The target is protein-N(pi)-phosphohistidine--D-fructose phosphotransferase from Enterobacterales, possibly a single domain of it.

Target sequence, with residues numbered sequentially: MDFNIVAVTACVSGVAHTYMAAERLEKVGHHEKWHLKVETQGALGVENRITAEDIARAEVVLLVTDIEIDDPHRFRGLRTIKTSIKSFLLQPQQIVEAVKSIMKKPVVYVELP

Starting antibody, heavy and light variable domains, each numbered sequentially along its own chain: VH: QVQLQHSGGGLEQPGGSLRISCAASGFTSSDYWISWVRQAPGKGLQWVSTINQRGGTKHYADSVRGRFTVSRDTSKNMVYLQMNSLRVEDTALYYCVKDEGNDAFWGQGTLVTVSS VL: DIQMTQSPATLSVSPGETVTLSCRASQSVLFWLAWYRHKAGQAPMILVSGGNRLASGAPARFSGSGYGTEFTLTITSLQSEDFAVYYCLQDYSDLFTFGQGTKVEVK

Structure prediction before any mutation:
């Protein structure tokens, strides 16, 4: 299915894990054929920032983060899946299954264990 | 404040028909689903039917499929459950439930009694 | 259909106690599990959605956990309004199913 997805990665140090998560998300999104845009919030600032136009097209927000992200209010009203970077890197299939199931629901916020 | 007002309950004979309805008010979000849930005397909660925001997706419990039809009139914020071929085991208090994803709001229910 | 089995069927406890209620699914429902409290004479009240997210109107003494087939609801410092029947609901499949309920009653 050709979903429009936006995602944010952010970790405490803002270094390797932020970019590892973003890279893994791009690979997952390519395999799943998602229209995916990934914003990173790292030590050097925000990269590939998700715009208002990106949000208007998005069907799901993926928050793959260990810390509170910058400007979280912008995602209000979108189906949202949150998980830690560690959990995502260990079990990336969980987020894929969650995306498929959340598309069958009203707007909801869920957090993977 | 979300409020759900029920109407249309009552007494019917087996094989009869009845339509119950639910009016929703106080909504701040347009992205919600409506479920019907029933409770027979002395029994637990049983899901009956769900209709999505636009009415394009409908689901039914096996025990009512083919006999009950859920519908909605979005211009009036109304949801209906048409109950045909009623059976004694359909006797229950029927709730409508507004499903907003992370929250759910229930009406007080309407009683449907099916007896000969 | 996905069958939901709650345990125990009945729990006799005193006010102020901490209790844990269990819900088992016949197959994986991921995190799509809600908990409800149903007091006699009132409409049911949602406590937890998505397995672990406290509903906006639910008291902080409630918490949910679990994933897949095994779920728990914990009530810390049980209050008088908590003597009620508790239901779990899976909404993973197109055919939603409630558990049979756990009655929490005063000892």
């Amino acid at each position: 299915m050709d979903f429009n997805i936006v995602a944010v990665t952010a970790c405490v140090s803002g270094v390797a894990h932020t970019y590892m998560a973003a890279e893994r998300l791009e690979k997952v999104g390519h395999h799943e054929k998602w229209h995916l845009k990934v914003e990173t919030q790292g030590a050097l600032g925000v990269e590939n920032r998700i715009t208002a136009e990106d949000i208007a097209r998005a069907e799901v927000v993926l928050l793959v983060t260990d810390i509170e992200i910058d400007d979280p209010h912008r995602f209000r009203g979108l189906r949202t899946i949150k998980t830690s970077i560690k959990s995502f890197l260990l079990q990336p299939q969980q987020i894929v299954e969650a995306v498929k199931s959340i598309m069958k629901k009203p707007v909801v916020y869920v957090e993977l264990p | 404040q979300v409020q759900l007002q029920h109407s249309g309950g009552g007494l019917e004979q087996p094989g009869g028909s009845l339509r119950i309805s639910c009016a929703a008010s106080g909504f701040t979000s347009s992205d919600y689903w409506i479920s019907w849930v029933r409770q027979a005397p002395g029994k637990g909660l049983q899901w009956v039917s769900t209709i999505n925001q636009r009415g394009g997706t409908k689901h039914y419990a096996d025990s009512v499929r083919g006999r009950f039809t859920v519908s909605r009139d979005t211009s009036k914020n109304m949801v209906y459950l048409q109950m045909n071929s009623l059976r004694v085991e359909d006797t229950a208090l029927y709730y409508c439930v507004k499903d907003e994803g992370n929250d759910a709001f229930w009406g007080q229910g309407t009683l449907v009694t099916v007896s000969s | 259909d996905i069958q939901m089995t709650q345990s125990p069927a009945t729990l006799s406890v005193s006010p102020g106690e901490t209790v844990t209620l269990s819900c088992r699914a016949s197959q994986s429902v991921l995190f799509w599990l809600a908990w409800y409290r149903h007091k006699a004479g009132q409409a049911p009240m949602i406590l937890v959605s998505g397995g672990n997210r406290l509903a906006s109107g639910a008291p902080a003494r409630f918490s949910g956990s679990g994933y897949g087939t095994e779920f728990t609801l914990t009530i810390t410092s049980l209050q008088s309004e908590d003597f009620a029947v508790y239901y779990c609901l899976q909404d993973y499949s197109d055919l939603f199913t409630f558990g049979q309920g756990t009655k929490v009653e005063v000892k």

Every structure and every effect on binding described here is computed by structure-based prediction; none of it has been measured.

The first step is the replacement Arg53Ile in light-chain CDR-L2. In the starting antibody, light-chain Arg53 lies against target Tyr109, on the strand that runs from Val108 to Glu111. The interaction between the target and the Arg53Ile variant is predicted to benefit. Light-chain Ile53 still rests on target Tyr109 and now also reaches target Glu111. A plausible reason is that a compact hydrophobic side chain can settle against an aromatic ring without having to keep a positive charge in contact with water. Light-chain Ile53 is carried forward into the parent sequence.

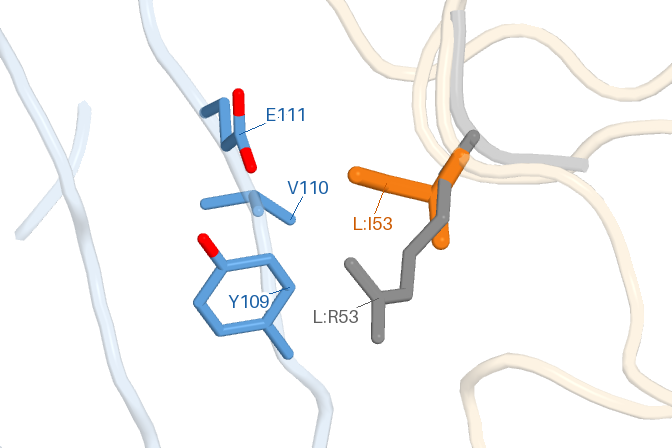
Light-chain Arg53Ile, with the old side chain in gray, the new one in orange and target residues Tyr109, Val110 and Glu111 in blue. The close-ups each come from a single predicted structure, whose polar contacts are dashed; some don't hold up in repeat predictions, and the text doesn't count them.

The next step is Asn102Asp in heavy-chain CDR-H3. In the parent sequence, the side chain of heavy-chain Asn102 hydrogen-bonds to the backbone of target Tyr109 and also packs against that residue. If Asn102Asp were made, binding of this antibody to the target would probably be severely compromised. The model no longer settles on a dependable arrangement of the complex, so there are no new contacts to interpret. Asp is almost the same size as Asn but carries a negative charge in place of a neutral amide, so the change in charge and hydrogen-bonding character is the likelier cause. Heavy-chain Asn102 stays.

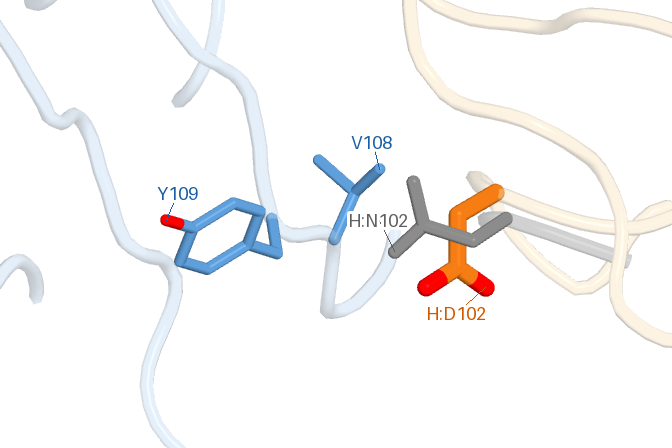
Heavy-chain Asn102Asp beside target residues Val108 and Tyr109.

Attention moves to light-chain CDR-L3 and the replacement Tyr92Ile. Light-chain Tyr92 sits at the margin of the interface, with only slight contact to target Ser101 and Lys105. The predicted outcome of Tyr92Ile is no real change in binding to the target. Light-chain Ile92 keeps a faint contact with target Lys105 and loses the one with target Ser101. The tyrosine was contributing little here, which probably explains why giving up its ring and hydroxyl costs so little. The parent sequence keeps light-chain Tyr92.

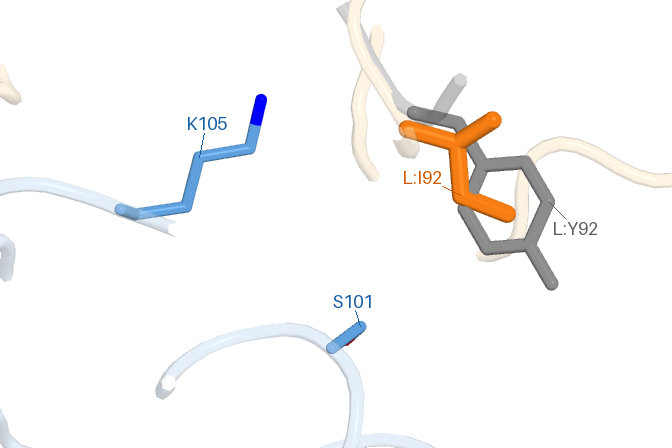
Light-chain Tyr92Ile near target residues Ser101 and Lys105.

The following step is Asp31Ile in heavy-chain CDR-H1. Heavy-chain Asp31 packs against target Pro106 and Val107, in the loop leading into the target's strand, and its side chain hydrogen-bonds to the backbone of target Val107. Per the model, Asp31Ile probably leaves recognition of the target intact. Heavy-chain Ile31 still covers target Pro106 and Val107, but the hydrogen bond is gone, and nearby heavy-chain Trp33 gives up its packing on target Lys104 and Lys105. Hydrophobic contact with a proline and a valine may offset what is lost. The replacement is not carried forward.

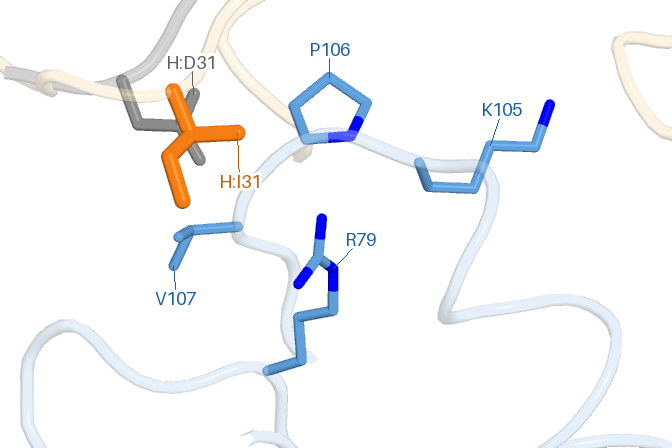
Heavy-chain Asp31Ile with target residues Arg79, Lys105, Pro106 and Val107.

Heavy-chain position 102 comes up again, this time as Asn102Val. The residue being replaced is the same CDR-H3 asparagine, with its side-chain hydrogen bond to the backbone of target Tyr109 and its packing on that tyrosine. The interaction between the target and the Asn102Val variant is predicted to suffer greatly. Once more the modelled complex is too uncertain for contacts to be read. Valine is uncharged, so charge alone cannot account for the losses at this position; what Asp and Val share is the absence of asparagine's neutral amide, and the hydrogen bond it makes is probably what matters. The parent sequence is unchanged.

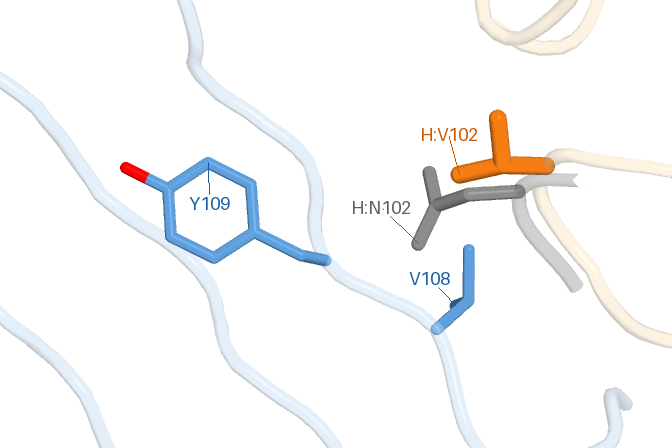
Heavy-chain Asn102Val beside target residues Val108 and Tyr109.

Light-chain position 92 is revisited with Tyr92Leu. As before, the parent tyrosine makes only marginal contact with target Ser101 and Lys105. If Tyr92Leu were made, binding of this antibody to the target would probably be untouched. Light-chain Leu92 retains a slight contact with target Lys105 alone, much as isoleucine does. Two aliphatic side chains of different shape give the same result, which suggests that this edge of the interface is tolerant. Light-chain Tyr92 remains in the parent sequence.

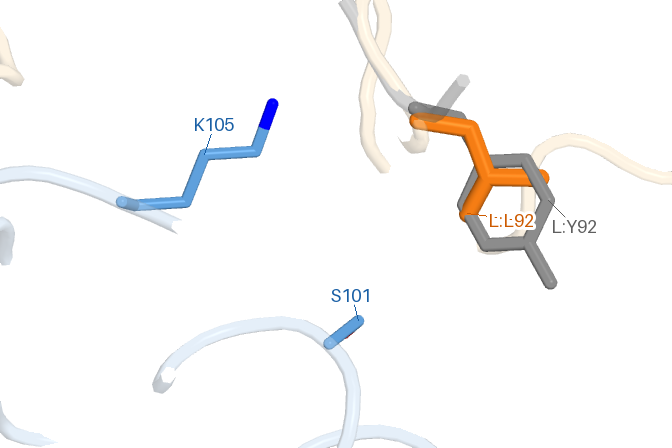
Light-chain Tyr92Leu near target residues Ser101 and Lys105.

Next is Trp32Ile in light-chain CDR-L1. Light-chain Trp32 has the widest reach of any residue in the interface: it hydrogen-bonds to target Ser101 and packs on target Ser101, Ile102, Lys105, Val108 and Val110, bridging the target's helix and strand. The predicted outcome of Trp32Ile is a large loss of binding to the target. No reliable placement of the complex emerges, so the contacts of the new residue cannot be described. Isoleucine is hydrophobic but much smaller and has no polar group in its side chain, so it probably cannot replace both the broad packing and the hydrogen bond. Light-chain Trp32 is retained.

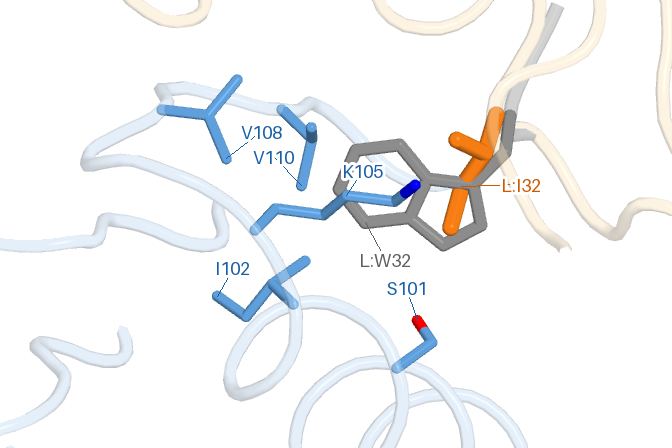
Light-chain Trp32Ile with target residues Ser101, Ile102, Lys105, Val108 and Val110.

The neighboring residue is the subject of the next step, Phe31Val in light-chain CDR-L1. Light-chain Phe31 packs against target Ala98, Val110 and Leu112. Per the model, Phe31Val probably enhances recognition of the target. Light-chain Val31 touches only target Val110, so the contacts become fewer while the prediction improves, and the contact list does not explain the gain. One possibility is that a smaller hydrophobic side chain relieves crowding at this spot. Light-chain Val31 joins Ile53 in the parent sequence.

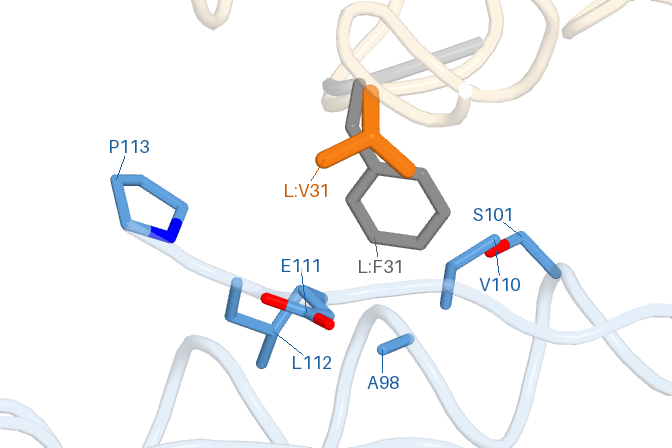
Light-chain Phe31Val with target residues Ala98, Ser101, Val110, Glu111, Leu112 and Pro113.

The next replacement is Asp94Met in light-chain CDR-L3. Light-chain Asp94 has only a slight contact with target Lys104, at the end of the target's helix. The interaction between the target and the Asp94Met variant is predicted to suffer greatly. Light-chain Met94 keeps the same faint contact, but elsewhere light-chain Asp91 loses its salt bridge with target Lys105. Removing a negative charge close to two target lysines is the likely source of the damage, and it shows that a residue with little direct contact can still matter. Light-chain Asp94 stays in the parent sequence.

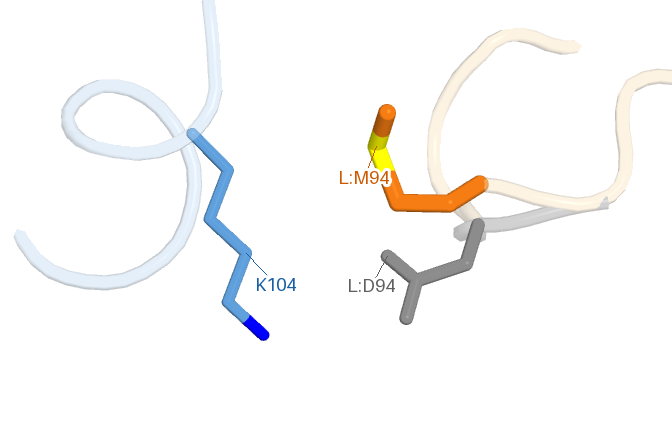
Light-chain Asp94Met near target residue Lys104.

In light-chain CDR-L2, the next step is Asn52Ser. The side chain of light-chain Asn52 hydrogen-bonds to the backbone of target Glu111, toward the end of the target's strand. If Asn52Ser were made, binding of this antibody to the target would probably be untouched. Light-chain Ser52 no longer makes that hydrogen bond and has only a trace of contact with target Glu111. The bond is probably worth little overall, perhaps because water can satisfy the same polar groups. The replacement is not adopted.

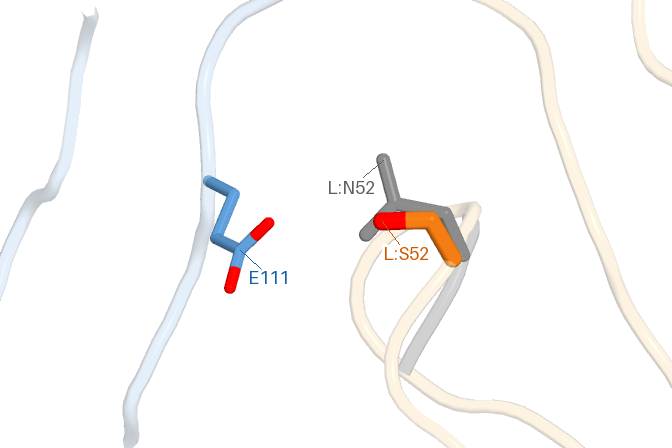
Light-chain Asn52Ser near target residue Glu111.

Trp32Ile in light-chain CDR-L1 now returns, on a parent sequence that carries valine at light-chain position 31. Light-chain Trp32 still hydrogen-bonds to target Ser101 and packs on target Ser101, Ile102, Lys105, Val108 and Val110. The predicted outcome of Trp32Ile is again a large loss of binding to the target. This time the contacts can be read: light-chain Ile32 packs only on target Lys105. Light-chain Val31 loses target Val110, light-chain Ile53 loses target Glu111, and light-chain Asp91 loses its backbone hydrogen bond to target Lys105. New contacts do form, including a salt bridge between light-chain Asp94 and target Lys104, but they do not make up the difference. Losing a large aromatic side chain probably lets the light chain shift on the target. Light-chain Trp32 stays.

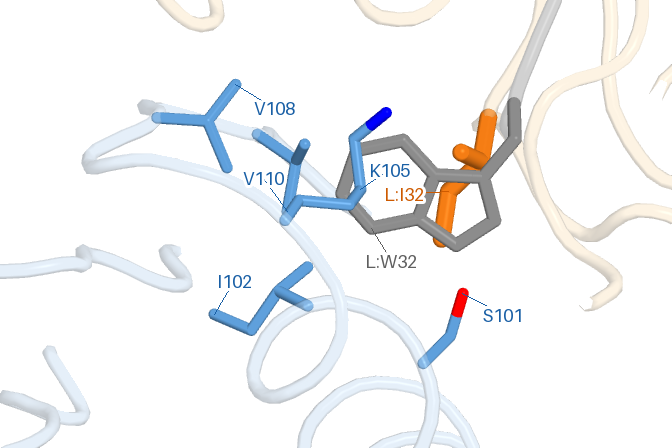
Light-chain Trp32Ile, on the parent with Val31, with target residues Ser101, Ile102, Lys105, Val108 and Val110.

Light-chain position 52 is tested again, with Asn52Ala. The parent asparagine makes its side-chain hydrogen bond to the backbone of target Glu111. Per the model, Asn52Ala probably leaves recognition of the target intact. Light-chain Ala52 has no lasting contact with the target at all. Since both serine and alanine are tolerated, the hydrogen bond seen in the parent seems to be dispensable. Light-chain Asn52 is kept.

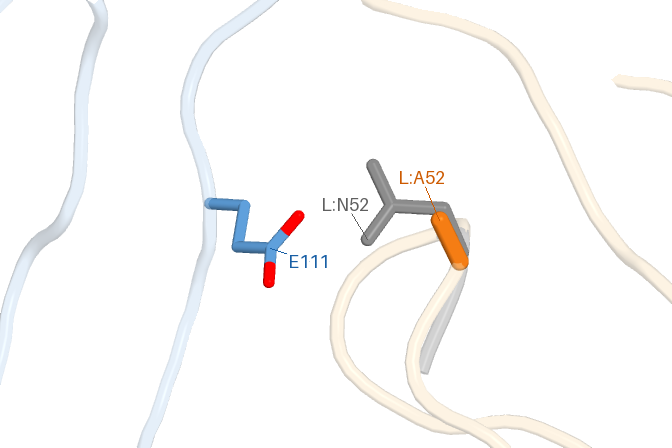
Light-chain Asn52Ala near target residue Glu111.

The next step is Ile53Leu, at the CDR-L2 position where isoleucine had replaced arginine. Light-chain Ile53 packs on target Tyr109 and Glu111. The interaction between the target and the Ile53Leu variant is predicted to suffer. Light-chain Leu53 touches the same two target residues, so the contacts do not reveal the cause. Leucine has the same size and hydrophobicity but branches at a different point, so side-chain shape is the likely difference. Light-chain Ile53 stays in the parent sequence.

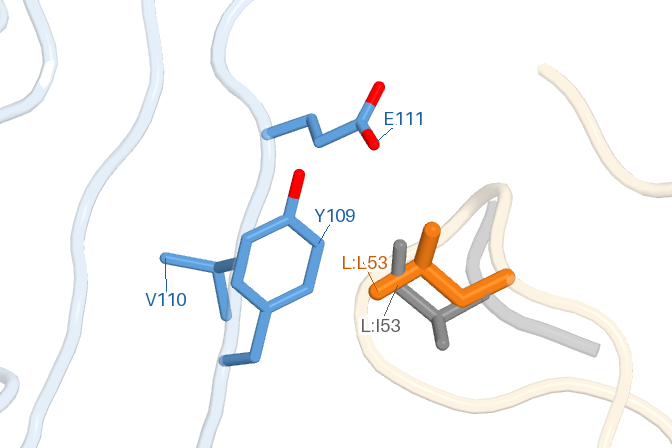
Light-chain Ile53Leu with target residues Tyr109, Val110 and Glu111.

In heavy-chain CDR-H2, the next replacement is Gly55Asp. Heavy-chain Gly55 has no lasting contact with the target. If Gly55Asp were made, binding of this antibody to the target would probably be improved. Heavy-chain Asp55 makes no lasting contact either, so the contacts leave the gain unexplained. The added negative charge might be drawn at longer range to basic residues on the target, but that is only a guess. Heavy-chain Asp55 is carried forward, alongside light-chain Val31 and Ile53.

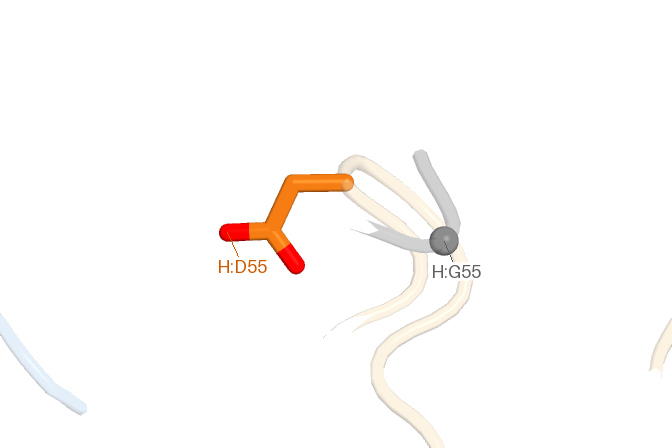
Heavy-chain Gly55Asp, with no target residue close enough to be drawn.

Heavy-chain CDR-H1 is revisited with Asp31Glu. In the current parent sequence, heavy-chain Asp31 packs on target Pro106, and its side chain hydrogen-bonds to the backbone of target Val107. The predicted outcome of Asp31Glu is no real change in binding to the target. The longer heavy-chain Glu31 forms a salt bridge with target Arg79 instead, while heavy-chain Trp33 loses its packing on target Lys105. The new ionic contact probably does no more than balance what is given up. Heavy-chain Asp31 remains.

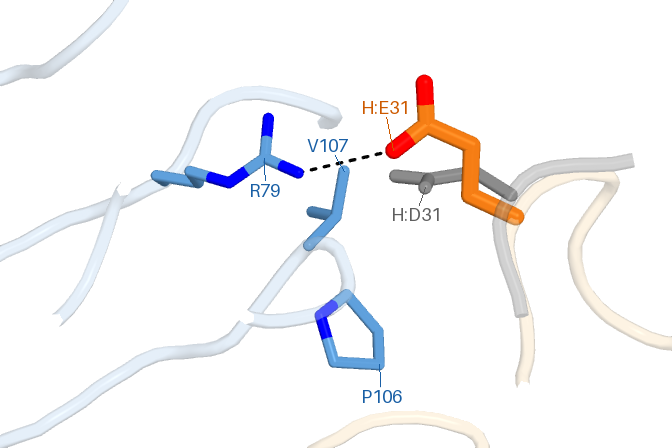
Heavy-chain Asp31Glu with target residues Arg79, Pro106 and Val107.

The next step is Glu100Ile in heavy-chain CDR-H3. Heavy-chain Glu100 has only slight contact with target Pro106 and Val107. Per the model, Glu100Ile probably leaves recognition of the target intact. Heavy-chain Ile100 has the same slight contact with the same two residues. The side chain is probably too peripheral for its charge or hydrophobicity to count for much. The parent sequence keeps heavy-chain Glu100.

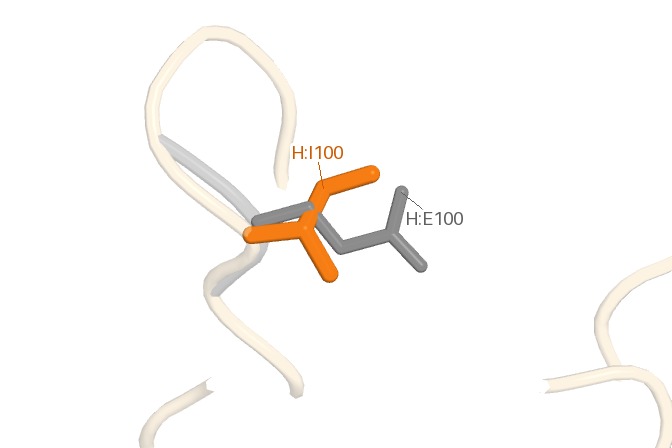
Heavy-chain Glu100Ile, with no target residue close enough to be drawn.

The best design overall is therefore the parent sequence with three replacements: heavy-chain Gly55Asp, light-chain Phe31Val and light-chain Arg53Ile. Its binding is predicted to be far better than that of the starting antibody.

Sequence of the best design: VH: QVQLQHSGGGLEQPGGSLRISCAASGFTSSDYWISWVRQAPGKGLQWVSTINQRDGTKHYADSVRGRFTVSRDTSKNMVYLQMNSLRVEDTALYYCVKDEGNDAFWGQGTLVTVSS VL: DIQMTQSPATLSVSPGETVTLSCRASQSVLVWLAWYRHKAGQAPMILVSGGNILASGAPARFSGSGYGTEFTLTITSLQSEDFAVYYCLQDYSDLFTFGQGTKVEVK

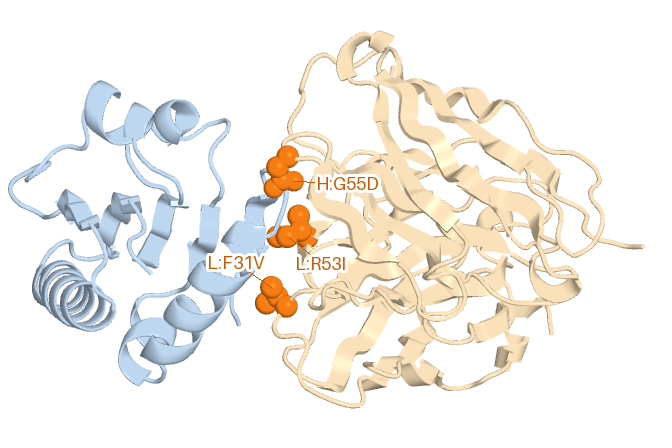
The whole complex of the best design, with the target in pale blue, the antibody in pale orange and the side chains that differ from the start as orange spheres.

What the predictions favor for this target is an antibody that anchors on the strand from Val108 to Glu111, the preceding loop at Lys105 to Val107, and the adjoining helix around Ser101. Two positions carry most of that burden. Light-chain position 32 needs a large aromatic side chain that can also hydrogen-bond, as tryptophan does; isoleucine fails there on both parents tried. Heavy-chain position 102 needs the neutral amide of asparagine facing the backbone of target Tyr109; both a charged and an aliphatic substitute are heavily penalized.

Around these anchors, light-chain position 53 favors isoleucine against target Tyr109 and Glu111, over both arginine and leucine. Light-chain position 31 favors valine over phenylalanine near target Val110, so more contact is not always better. Acidic residues suit the side facing target Lys104 and Lys105: light-chain Asp94 should not be exchanged for methionine, and light-chain Asp91 bonds to target Lys105 in the best design, although it was never varied. Heavy-chain Asp55 is also favored, for reasons the contacts leave open.

Other positions offer freedom rather than gains. Light-chain 92 accepts isoleucine or leucine, light-chain 52 accepts serine or alanine, heavy-chain 31 accepts isoleucine or glutamate, and heavy-chain 100 accepts isoleucine, each with little predicted effect when changed alone. The main things to avoid are shrinking the light-chain tryptophan, losing the heavy-chain asparagine, and stripping negative charge from beside the target's lysines.